# Designing a minibinder against a Porticoccus recombinase domain

A surface built from nonpolar helices, an exposed strand edge and scattered charges asks two things of a binder: side chains that fit the greasy patches, and partners for the polar groups that lose their water when the proteins meet. Here that surface belongs to a resolvase/invertase-type recombinase catalytic domain-containing protein from Porticoccus sp., possibly just one domain of it. Every structure and outcome below is a computed prediction, with no binding measurement behind it.

Target sequence: MNKLRVYISHSIRGIKGSEATHDEMSANNAKAIEFCQELKVGCPDVDFYCPAEHDEFVSLAYENEILTDVQILEIDCRIINDRHLMLAWEPDKHTSNGMMVELVHAAIAGVEIAVVKTVDQAVKVINAVQLRRLR

Starting 94-residue minibinder: MSLEELYSRAEKILFELPESEEIELSSEKAEKAKKLAEEAPNRYGRIIIRALIIAFAYLEAKGEPFTEEEEEHIIKYFIEKGKKTRFTEVDDDD

Backbone model:
Amino acid sequence: MNKLRVYISHSIRGIKGSEATHDEMSANNAKAIEFCQELKVGCPDVDFYCPAEHDEFVSLAYENEILTDVQILEIDCRIINDRHLMLAWEPDKHTSNGMMVELVHAAIAGVEIAVVKTVDQAVKVINAVQLRRLR
Amino acid sequence: MSLEELYSRAEKILFELPESEEIELSSEKAEKAKKLAEEAPNRYGRIIIRALIIAFAYLEAKGEPFTEEEEEHIIKYFIEKGKKTRFTEVDDDD
């Protein structure tokens, strides 16, 4: 059985939206990376994709006007197409516009969705999904 | 416009939601969104409805609105697509 492939949907700007500073966005990305690292420890047989881990590439593409934020979101949605599960990480119960688009896209593509606040909740969901994949 | 073309156009507009983040909903549209969300099968359906209402407001602001009949078709389409998706929400009672 191939590894479960999981996409982690998270907000970069958080509850401040367009008013988030660069430092706040950097801190939010760091938190998302920590969330993903804890999941990798708790679920070592799972293939996680975390957008925050690719921040340098994405930031350079955006800042140098190589890619727009719409194009970046479209690429993330294409990555979602190849996933079994989307984890929507909402520690503040806030769904950003980008997360909203990703959630709608996952639903249309038939990718299972789980909305979680904590690592423990995410691990519980992943374990349940792994059990359903047993024959 | 065929229904298939209508749904495809609606999907494309959803990618513009980050750009429409500053669109404020009128009290009327916010109430419409709330009432439609009550028909949603789960919280995911509420997210879909909120996203669509913001997208409709975005198009209206650009002078390219969908008709009310078109909006109704779009909402039903996305809700039906989402019903087939397994959705788990681990949340405190809100």
């Amino acid at each position: 059985m191939n590894k479960l492939r999981v996409y982690i949907s998270h907000s970069i700007r958080g509850i401040k939206g367009s008013e988030a500073t660069h430092d706040e966005m950097s801190a939010n990305n760091a938190k998302a990376i920590e969330f993903c690292q804890e999941l990798k420890v708790g679920c070592p047989d799972v293939d996680f994709y975390c957008p925050a881990e690719h921040d340098e590439f994405v930031s350079l593409a955006y800042e140098n006007e190589i890619l727009t934020d719409v194009q970046i979101l479209e690429i993330d949605c294409r990555i979602i197409n190849d996933r079994h599960l989307m984890l929507a990480w909402e520690p503040d119960k806030h769904t950003s516009n980008g997360m909203m688009v990703e959630l709608v896209h996952a639903a249309i593509a038939g990718v299972e969705i789980a909305v979680v606040k904590t690592v423990d909740q995410a691990v519980k969901v992943i374990n349940a999904v792994q059990l359903r994949r047993l024959r | 416009m065929s229904l298939e073309e209508l749904y495809s156009r609606a999907e494309k507009i959803l990618f513009e939601l980050p750009e429409s983040e500053e669109i404020e909903l009128s009290s009327e549209k916010a109430e419409k969104a709330k009432k439609l969300a009550e028909e949603a099968p789960n919280r995911y359906g509420r997210i879909i409805i909120r996203a669509l209402i913001i997208a409709f407001a975005y198009l209206e602001a650009k002078g390219e609105p969908f008709t009310e009949e078109e909006e109704e078709h779009i909402i039903k389409y996305f809700i039906e697509k989402g019903k087939k998706t397994r959705f788990t929400e681990v949340d405190d009672d809100d």

The binder presents helices 1, 3 and 4 and a C-terminal strand. Mutations are always in the binder, and each mutant is built on and compared with the best design so far, the working design.

## E11Q

E11, on helix 1, lies against target I108. The mutant's predicted interaction keeps the strength of the working design, which stays in place. Glutamine makes the same contact, so the charge here probably matters little.

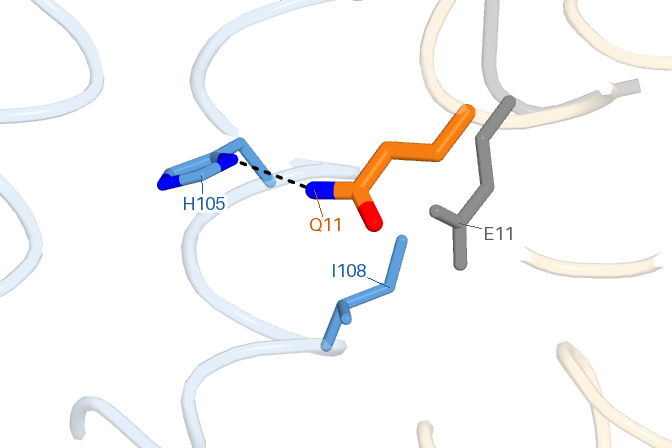
E11Q near target H105 and I108, with the old side chain gray, the new one orange and target residues blue. Throughout, dashed lines are the polar contacts of just the one model drawn; the text follows the consensus of the predictions, so the two can differ.

## E11S + L14Q + R50L + A51G

On helix 1, E11 meets target I108 and L14 grazes V101 and V104; on helix 3, R50 has no steady partner and A51 rests on target M100. The mutant is predicted to engage less strongly and is dropped. Q14 gains packing, but S11 and G51 hardly reach the target, and binder T85 loses its hold on target A107. Trimming side chains may cost nonpolar contact, and glycine may loosen the helix.

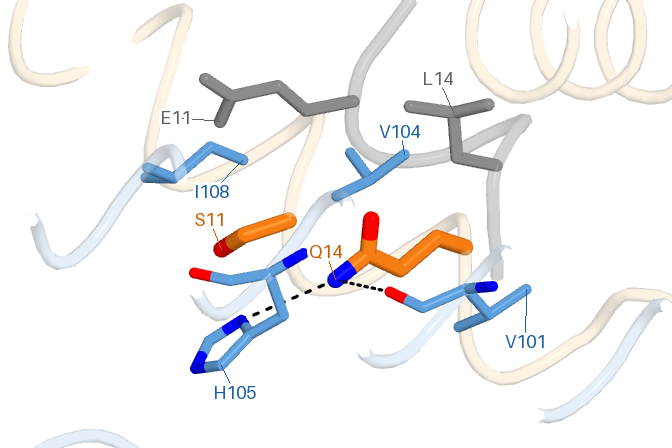
L14Q and E11S beside target V101, V104, H105 and I108.

## L17V

L17, on helix 1, only brushes target N97 and M100. The mutant wins on predicted affinity and becomes the working design. Valine itself just grazes N97, but binder E21 gains a backbone hydrogen bond to that residue and R50 settles on target M100. The smaller side chain probably lets its neighbors approach.

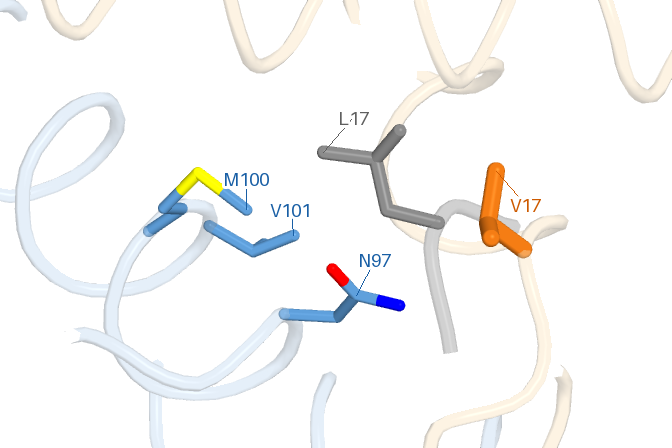
L17V with target N97, M100 and V101.

## E19N

E19, on helix 1, rests on target G98. The model makes this mutant an equivalent binder, and it is not kept. Asparagine skims target D69 and V70, binder E21 loses its hydrogen bond, and E11 gains packing on target I108. These changes may cancel.

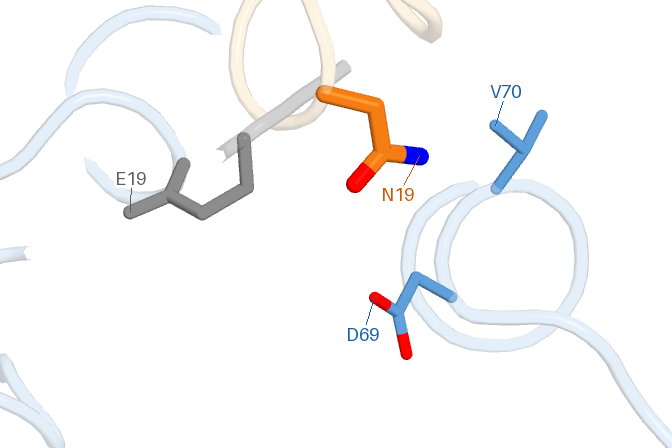
E19N near target D69 and V70, with the old binder laid onto the new pose.

## E22Q + R50W + G82Y + R86E

Loop residue E22 hydrogen-bonds to the backbone of target S18, R50 lies on M100, and G82 of helix 4 grazes A107. R86, in the loop before the strand, touches target E112 and R132 and pairs its backbone with I113. These mutations greatly weaken the predicted interaction and are discarded. The pose shifts, and Q22, W50 and Y82 find no steady partners. E86 keeps the backbone bond but puts an acid beside target E112. Repulsion or the added bulk could be responsible.

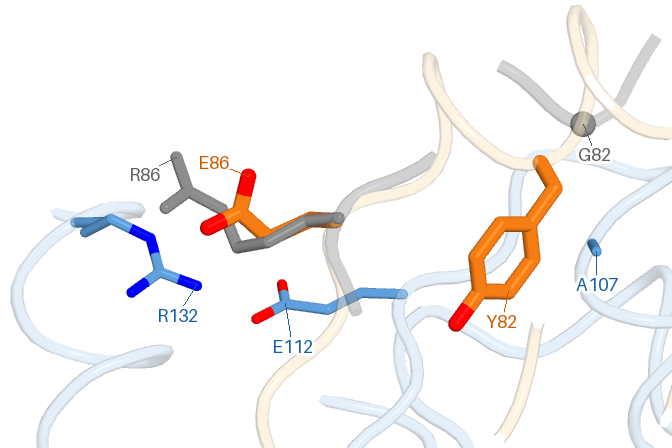
R86E and G82Y with target A107, E112 and R132.

## V17A + R43Y + K81N + R86A

V17 brushes target N97, R43 of helix 3 brushes E90, T95 and V115, K81 of helix 4 lies on I108, and R86 sits by E112 and R132. The predicted interaction loses a great deal of strength, so the working design stands. Y43 gains hydrogen bonds to target E90 and T95, but A17 loses contact, N81 scarcely reaches I108, and A86 leaves R132 while keeping its backbone bond. The shortened side chains together may outweigh the new bonds.

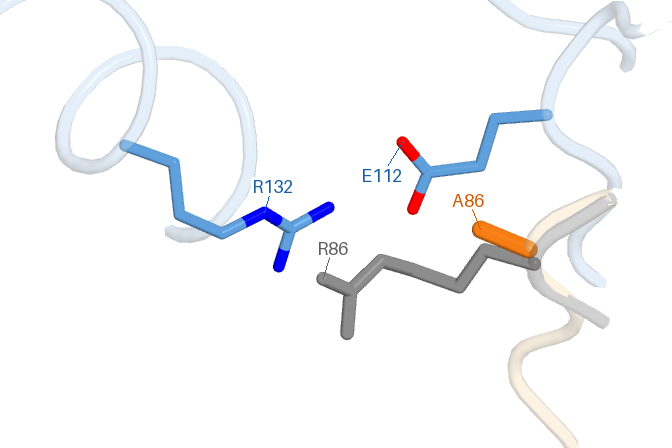
R86A beside target E112 and R132.

## T85F + D91Y

Loop residue T85 hydrogen-bonds to the backbone of target A107 and nestles against A107 and G110; D91 grazes target Q121. The mutant is predicted to engage far less strongly and is dropped. The model cannot place it with confidence, so there are no new contacts to read. Phenylalanine lacks the hydroxyl and may not fit, though D91Y could contribute.

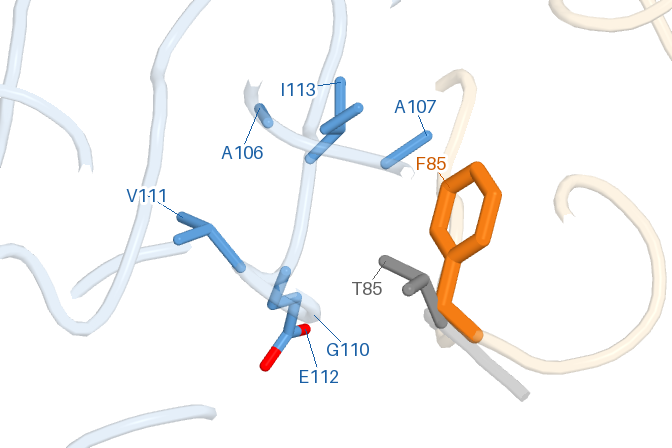
T85F among target A106, A107 and G110 through I113.

## L14V + E89M

L14 now covers target V101 and V104, and E89, on the strand, lies against V115. This mutant loses on predicted affinity and is set aside. M89 keeps its contact, but V14 reaches only V101, and binder K81 comes off target I108. The shorter reach at position 14 is a plausible cause.

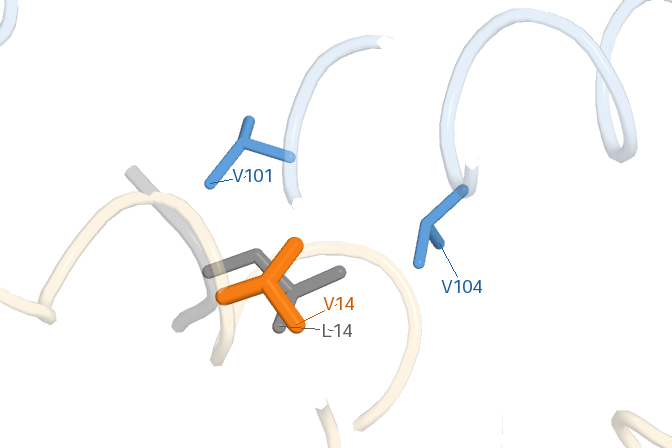
L14V facing target V101 and V104.

## E22K + G82M

E22 bonds to the backbone of target S18, and G82 barely meets A107. The pair yields an equivalent binder in the model and is not adopted. K22 has no steady partner, and methionine only grazes A107. Gains and losses elsewhere seem to balance, which suggests the S18 bond is dispensable.

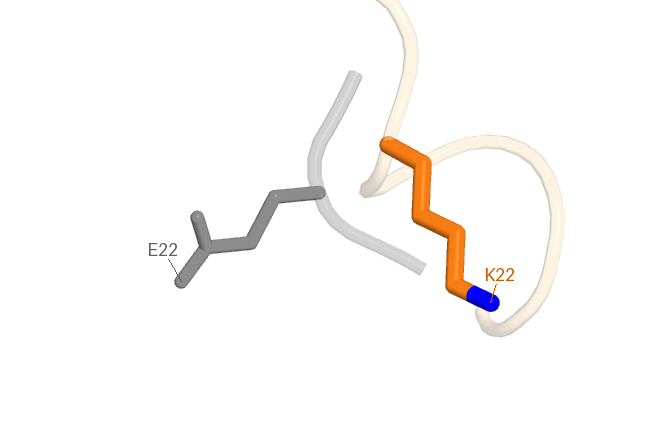
E22K, with the old binder laid onto the new pose and no target residue close enough to draw.

## F15L + S20A + E22G + A57E

F15, on helix 1, spans target L73, E74, C77 and V101. In the following loop, S20 brushes target R13, S18 and D69, and E22 bonds to S18; A57 of helix 3 has no steady contact. These mutations leave predicted binding about unchanged and are not kept. Leucine lies on target V70, L73 and E74, while the other new residues make no lasting contact. This patch apparently does not require an aromatic ring.

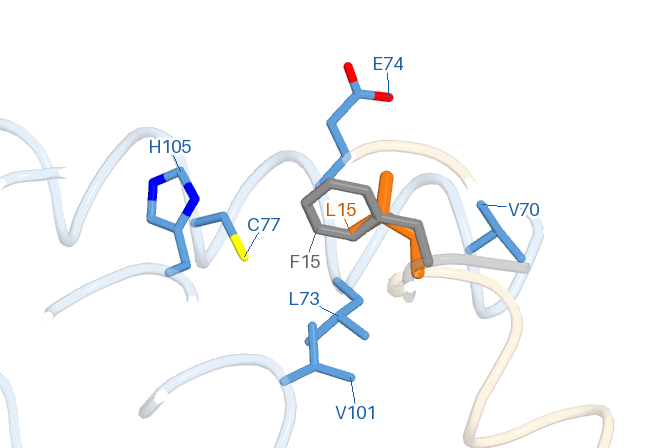
F15L against target V70, L73, E74, C77, V101 and H105.

## R43K + Y44L + I47V + E89V

On helix 3, R43 skims target E90, T95 and V115, Y44 rests on A107, and I47 on L103; on the strand, E89 meets V115. The predicted interaction gains greatly in strength, and this becomes the working design. K43 forms a salt bridge with target E90 and a hydrogen bond to T95, L44 reaches I113, V47 touches M100 as well as L103, and V89 stays on V115. Compact aliphatic side chains probably seat helix 3 better on this nonpolar face, but the credit belongs to the set.

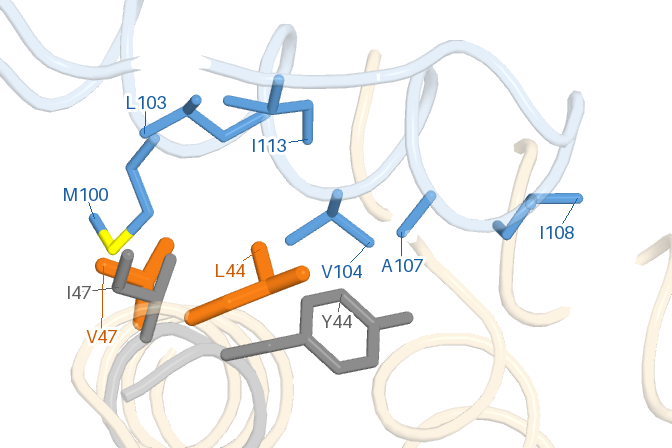
Y44L and I47V facing target M100, L103, V104, A107, I108 and I113.

## L44H

L44 sits against target I113. The mutant is predicted to engage much less strongly, so leucine stays. Histidine leaves I113 and only grazes A107, while binder K43 loses its salt bridge and V47 its contact with target M100. A polar ring likely fits this greasy spot poorly and unsettles the surrounding helix.

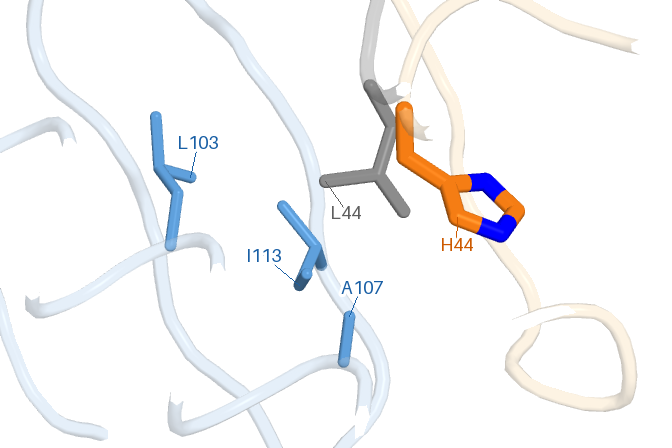
L44H near target L103, A107 and I113.

## F15L + P18G

On helix 1, F15 covers target E74, C77 and V101, and P18 brushes N97. The mutant wins on predicted affinity and is carried forward as the working design. L15 lies on target L73 and E74, G18 pairs its backbone with G98, and V17 gains a backbone bond to N97, although K43's salt bridge lapses. Glycine offers the amide hydrogen and flexibility that proline lacks, a likely explanation, though P18G is not tested alone.

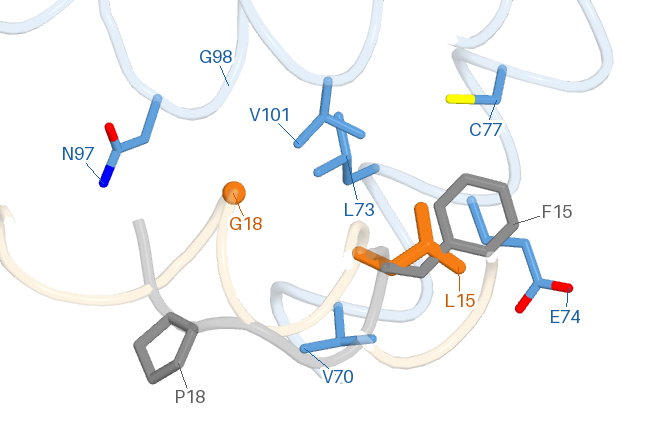
F15L and P18G with target V70, L73, E74, C77, N97, G98 and V101.

## L15V + S20M + K81R + F87M

L15 touches target L73 and E74, S20 makes a backbone hydrogen bond to N97, K81 lies on I108, and strand residue F87 covers I113 and V115. The result is a poorer binder in the model and is dropped. V15 adds target V70 and R81 bonds to the I108 backbone, but M87 loses V115, and neither M20 nor V17 bonds to N97. Those losses probably outweigh the gains.

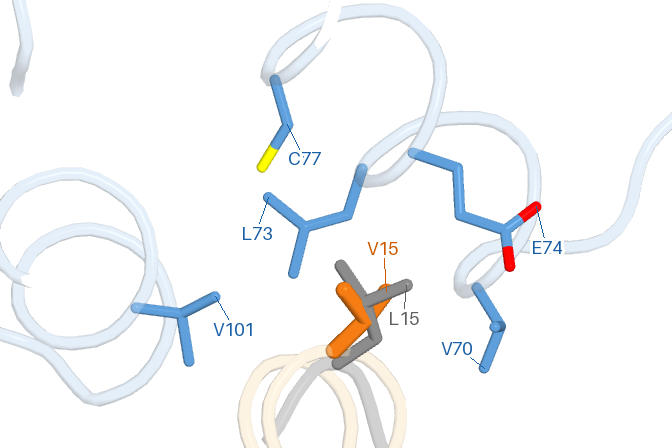
L15V beside target V70, L73, E74, C77 and V101.

## V89M

V89 rests on target V115. The mutation leaves the predicted interaction much as it was, and valine stays. Methionine makes the same contact, so extra length seems to buy nothing. This also points toward L14V as the cause of the L14V + E89M loss, albeit in a different background.

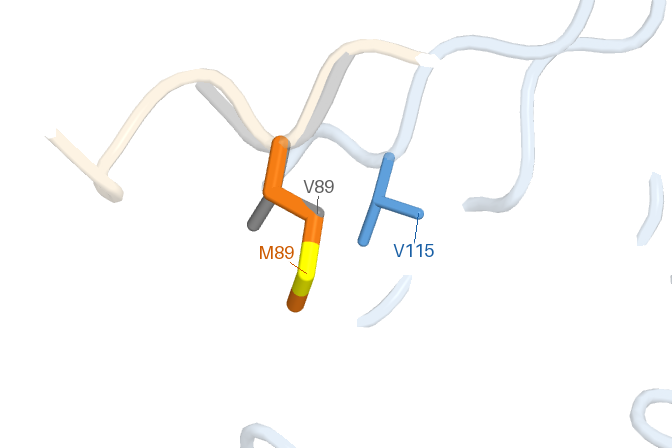
V89M against target V115.

## T85I + D92A

T85 bonds to the backbone of target A107, and D92, in the tail, forms a salt bridge with K117. The predicted interaction loses strength, and the mutant is discarded. Isoleucine adds packing on target I113 but cannot make the hydrogen bond, and A92 has no steady partner. Either polar loss could account for the result.

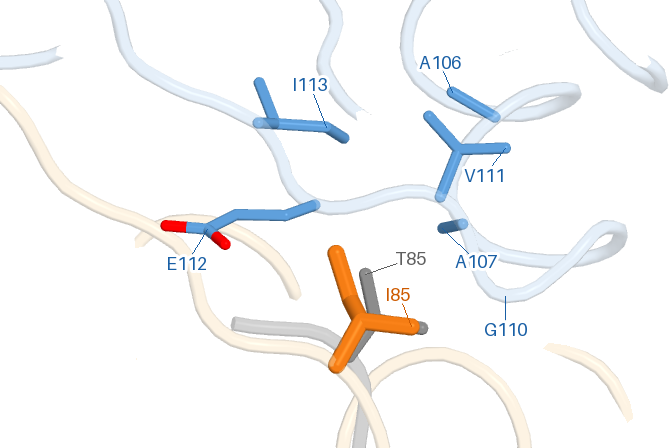
T85I among target A106, A107 and G110 through I113.

## R86N

R86 touches target E112, lies near the like-charged R132, and pairs its backbone with I113. The mutant is predicted to engage as strongly as the working design, which is retained. Asparagine keeps the backbone pairing and hydrogen-bonds to E112. Arginine thus looks inessential, and the large losses that included R86E and R86A may owe more to the particular replacement or the accompanying mutations.

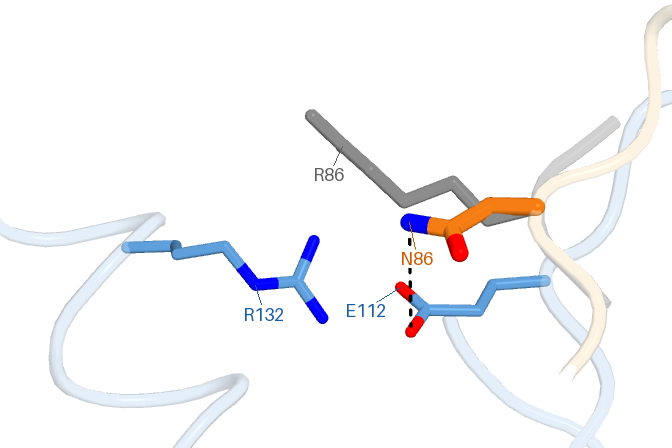
R86N beside target E112 and R132.

## T85Q

T85 tucks against target A107 and G110, bonding to the A107 backbone. The mutant loses on predicted affinity, so threonine stays. Glutamine keeps the packing but not the bond, and binder I48 comes off A107. Polarity alone seems insufficient: the donor probably has to sit on a short side chain, which also fits the results with phenylalanine and isoleucine.

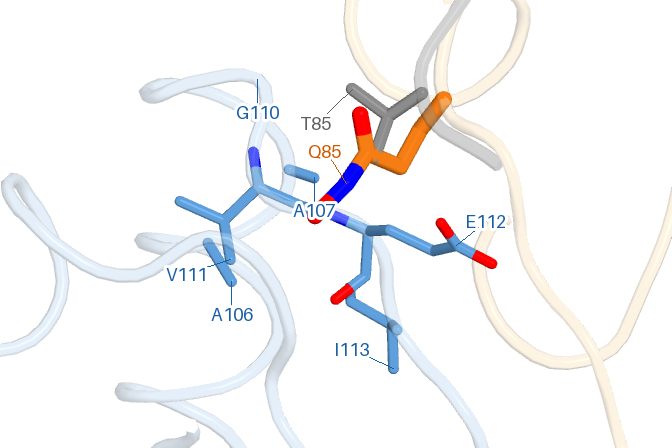
T85Q among target A106, A107 and G110 through I113.

## V89A

V89 lies on target V115. The model rates the mutant an equivalent binder, and it is not kept. Alanine hardly reaches V115, and the backbone bonds from binder V17 and G18 disappear, while K43's salt bridge and V47's packing return. Local contacts do not explain these distant changes, but side-chain size at 89 seems to matter little.

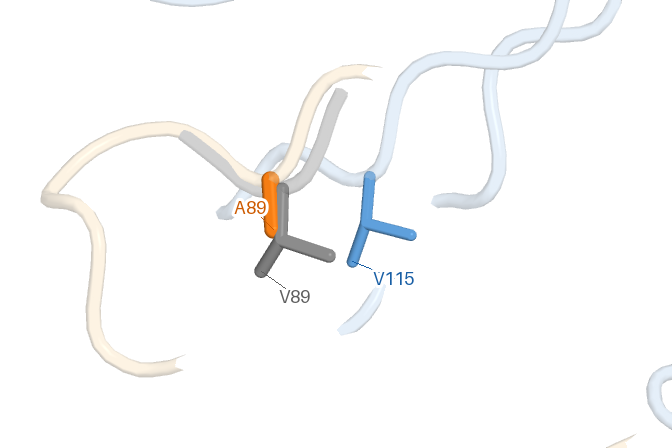
V89A near target V115.

## The final design

The best design overall carries F15L + L17V + P18G + R43K + Y44L + I47V + E89V. It is predicted to bind far better than the starting design, with a confidently modelled interface.

Final sequence: MSLEELYSRAEKILLEVGESEEIELSSEKAEKAKKLAEEAPNKLGRVIIRALIIAFAYLEAKGEPFTEEEEEHIIKYFIEKGKKTRFTVVDDDD

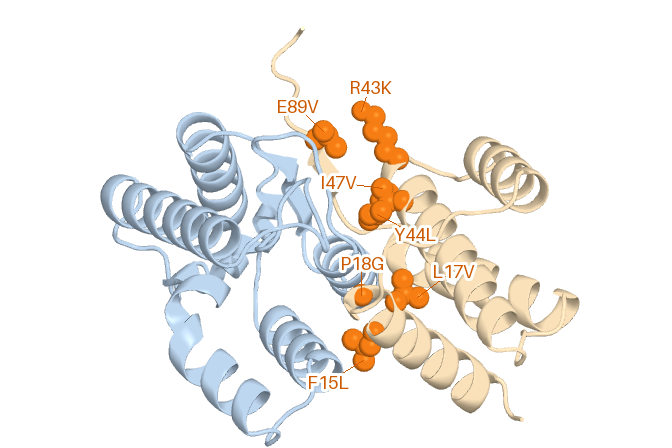
The final complex, with the target pale blue, the binder pale orange and side chains that differ from the start as orange spheres.

## What this target wants

The predictions favor nonpolar side chains across the target's helical face: binder L44 on A107 and I113, I48 on A107, A51 and I54 on M100, F78 on V104 and I108, and L15 on L73 and E74. Position 44 is especially sensitive, with leucine strongly preferred to histidine. Where helix 1 ends, they favor small residues, V17, G18 and S20, whose backbone can reach target N97 and G98.

At the target's strand edge, the modelled interface relies on backbone pairing from binder positions 86, 88 and 90 to I113 and V115, with F87 covering both. Threonine is favored at 85, probably for its short reach to the A107 backbone. Binder D92 pairs with target K117, although its contribution is not isolated.

There is latitude for glutamine at 11, asparagine at 19 or 86, and alanine or methionine at 89. The predictions argue against a polar ring at 44 or a larger residue at 85. More tentatively, because these changes come only in combinations, they discourage an acid beside target E112 and the replacement of L14, A51, K81, F87 or D92.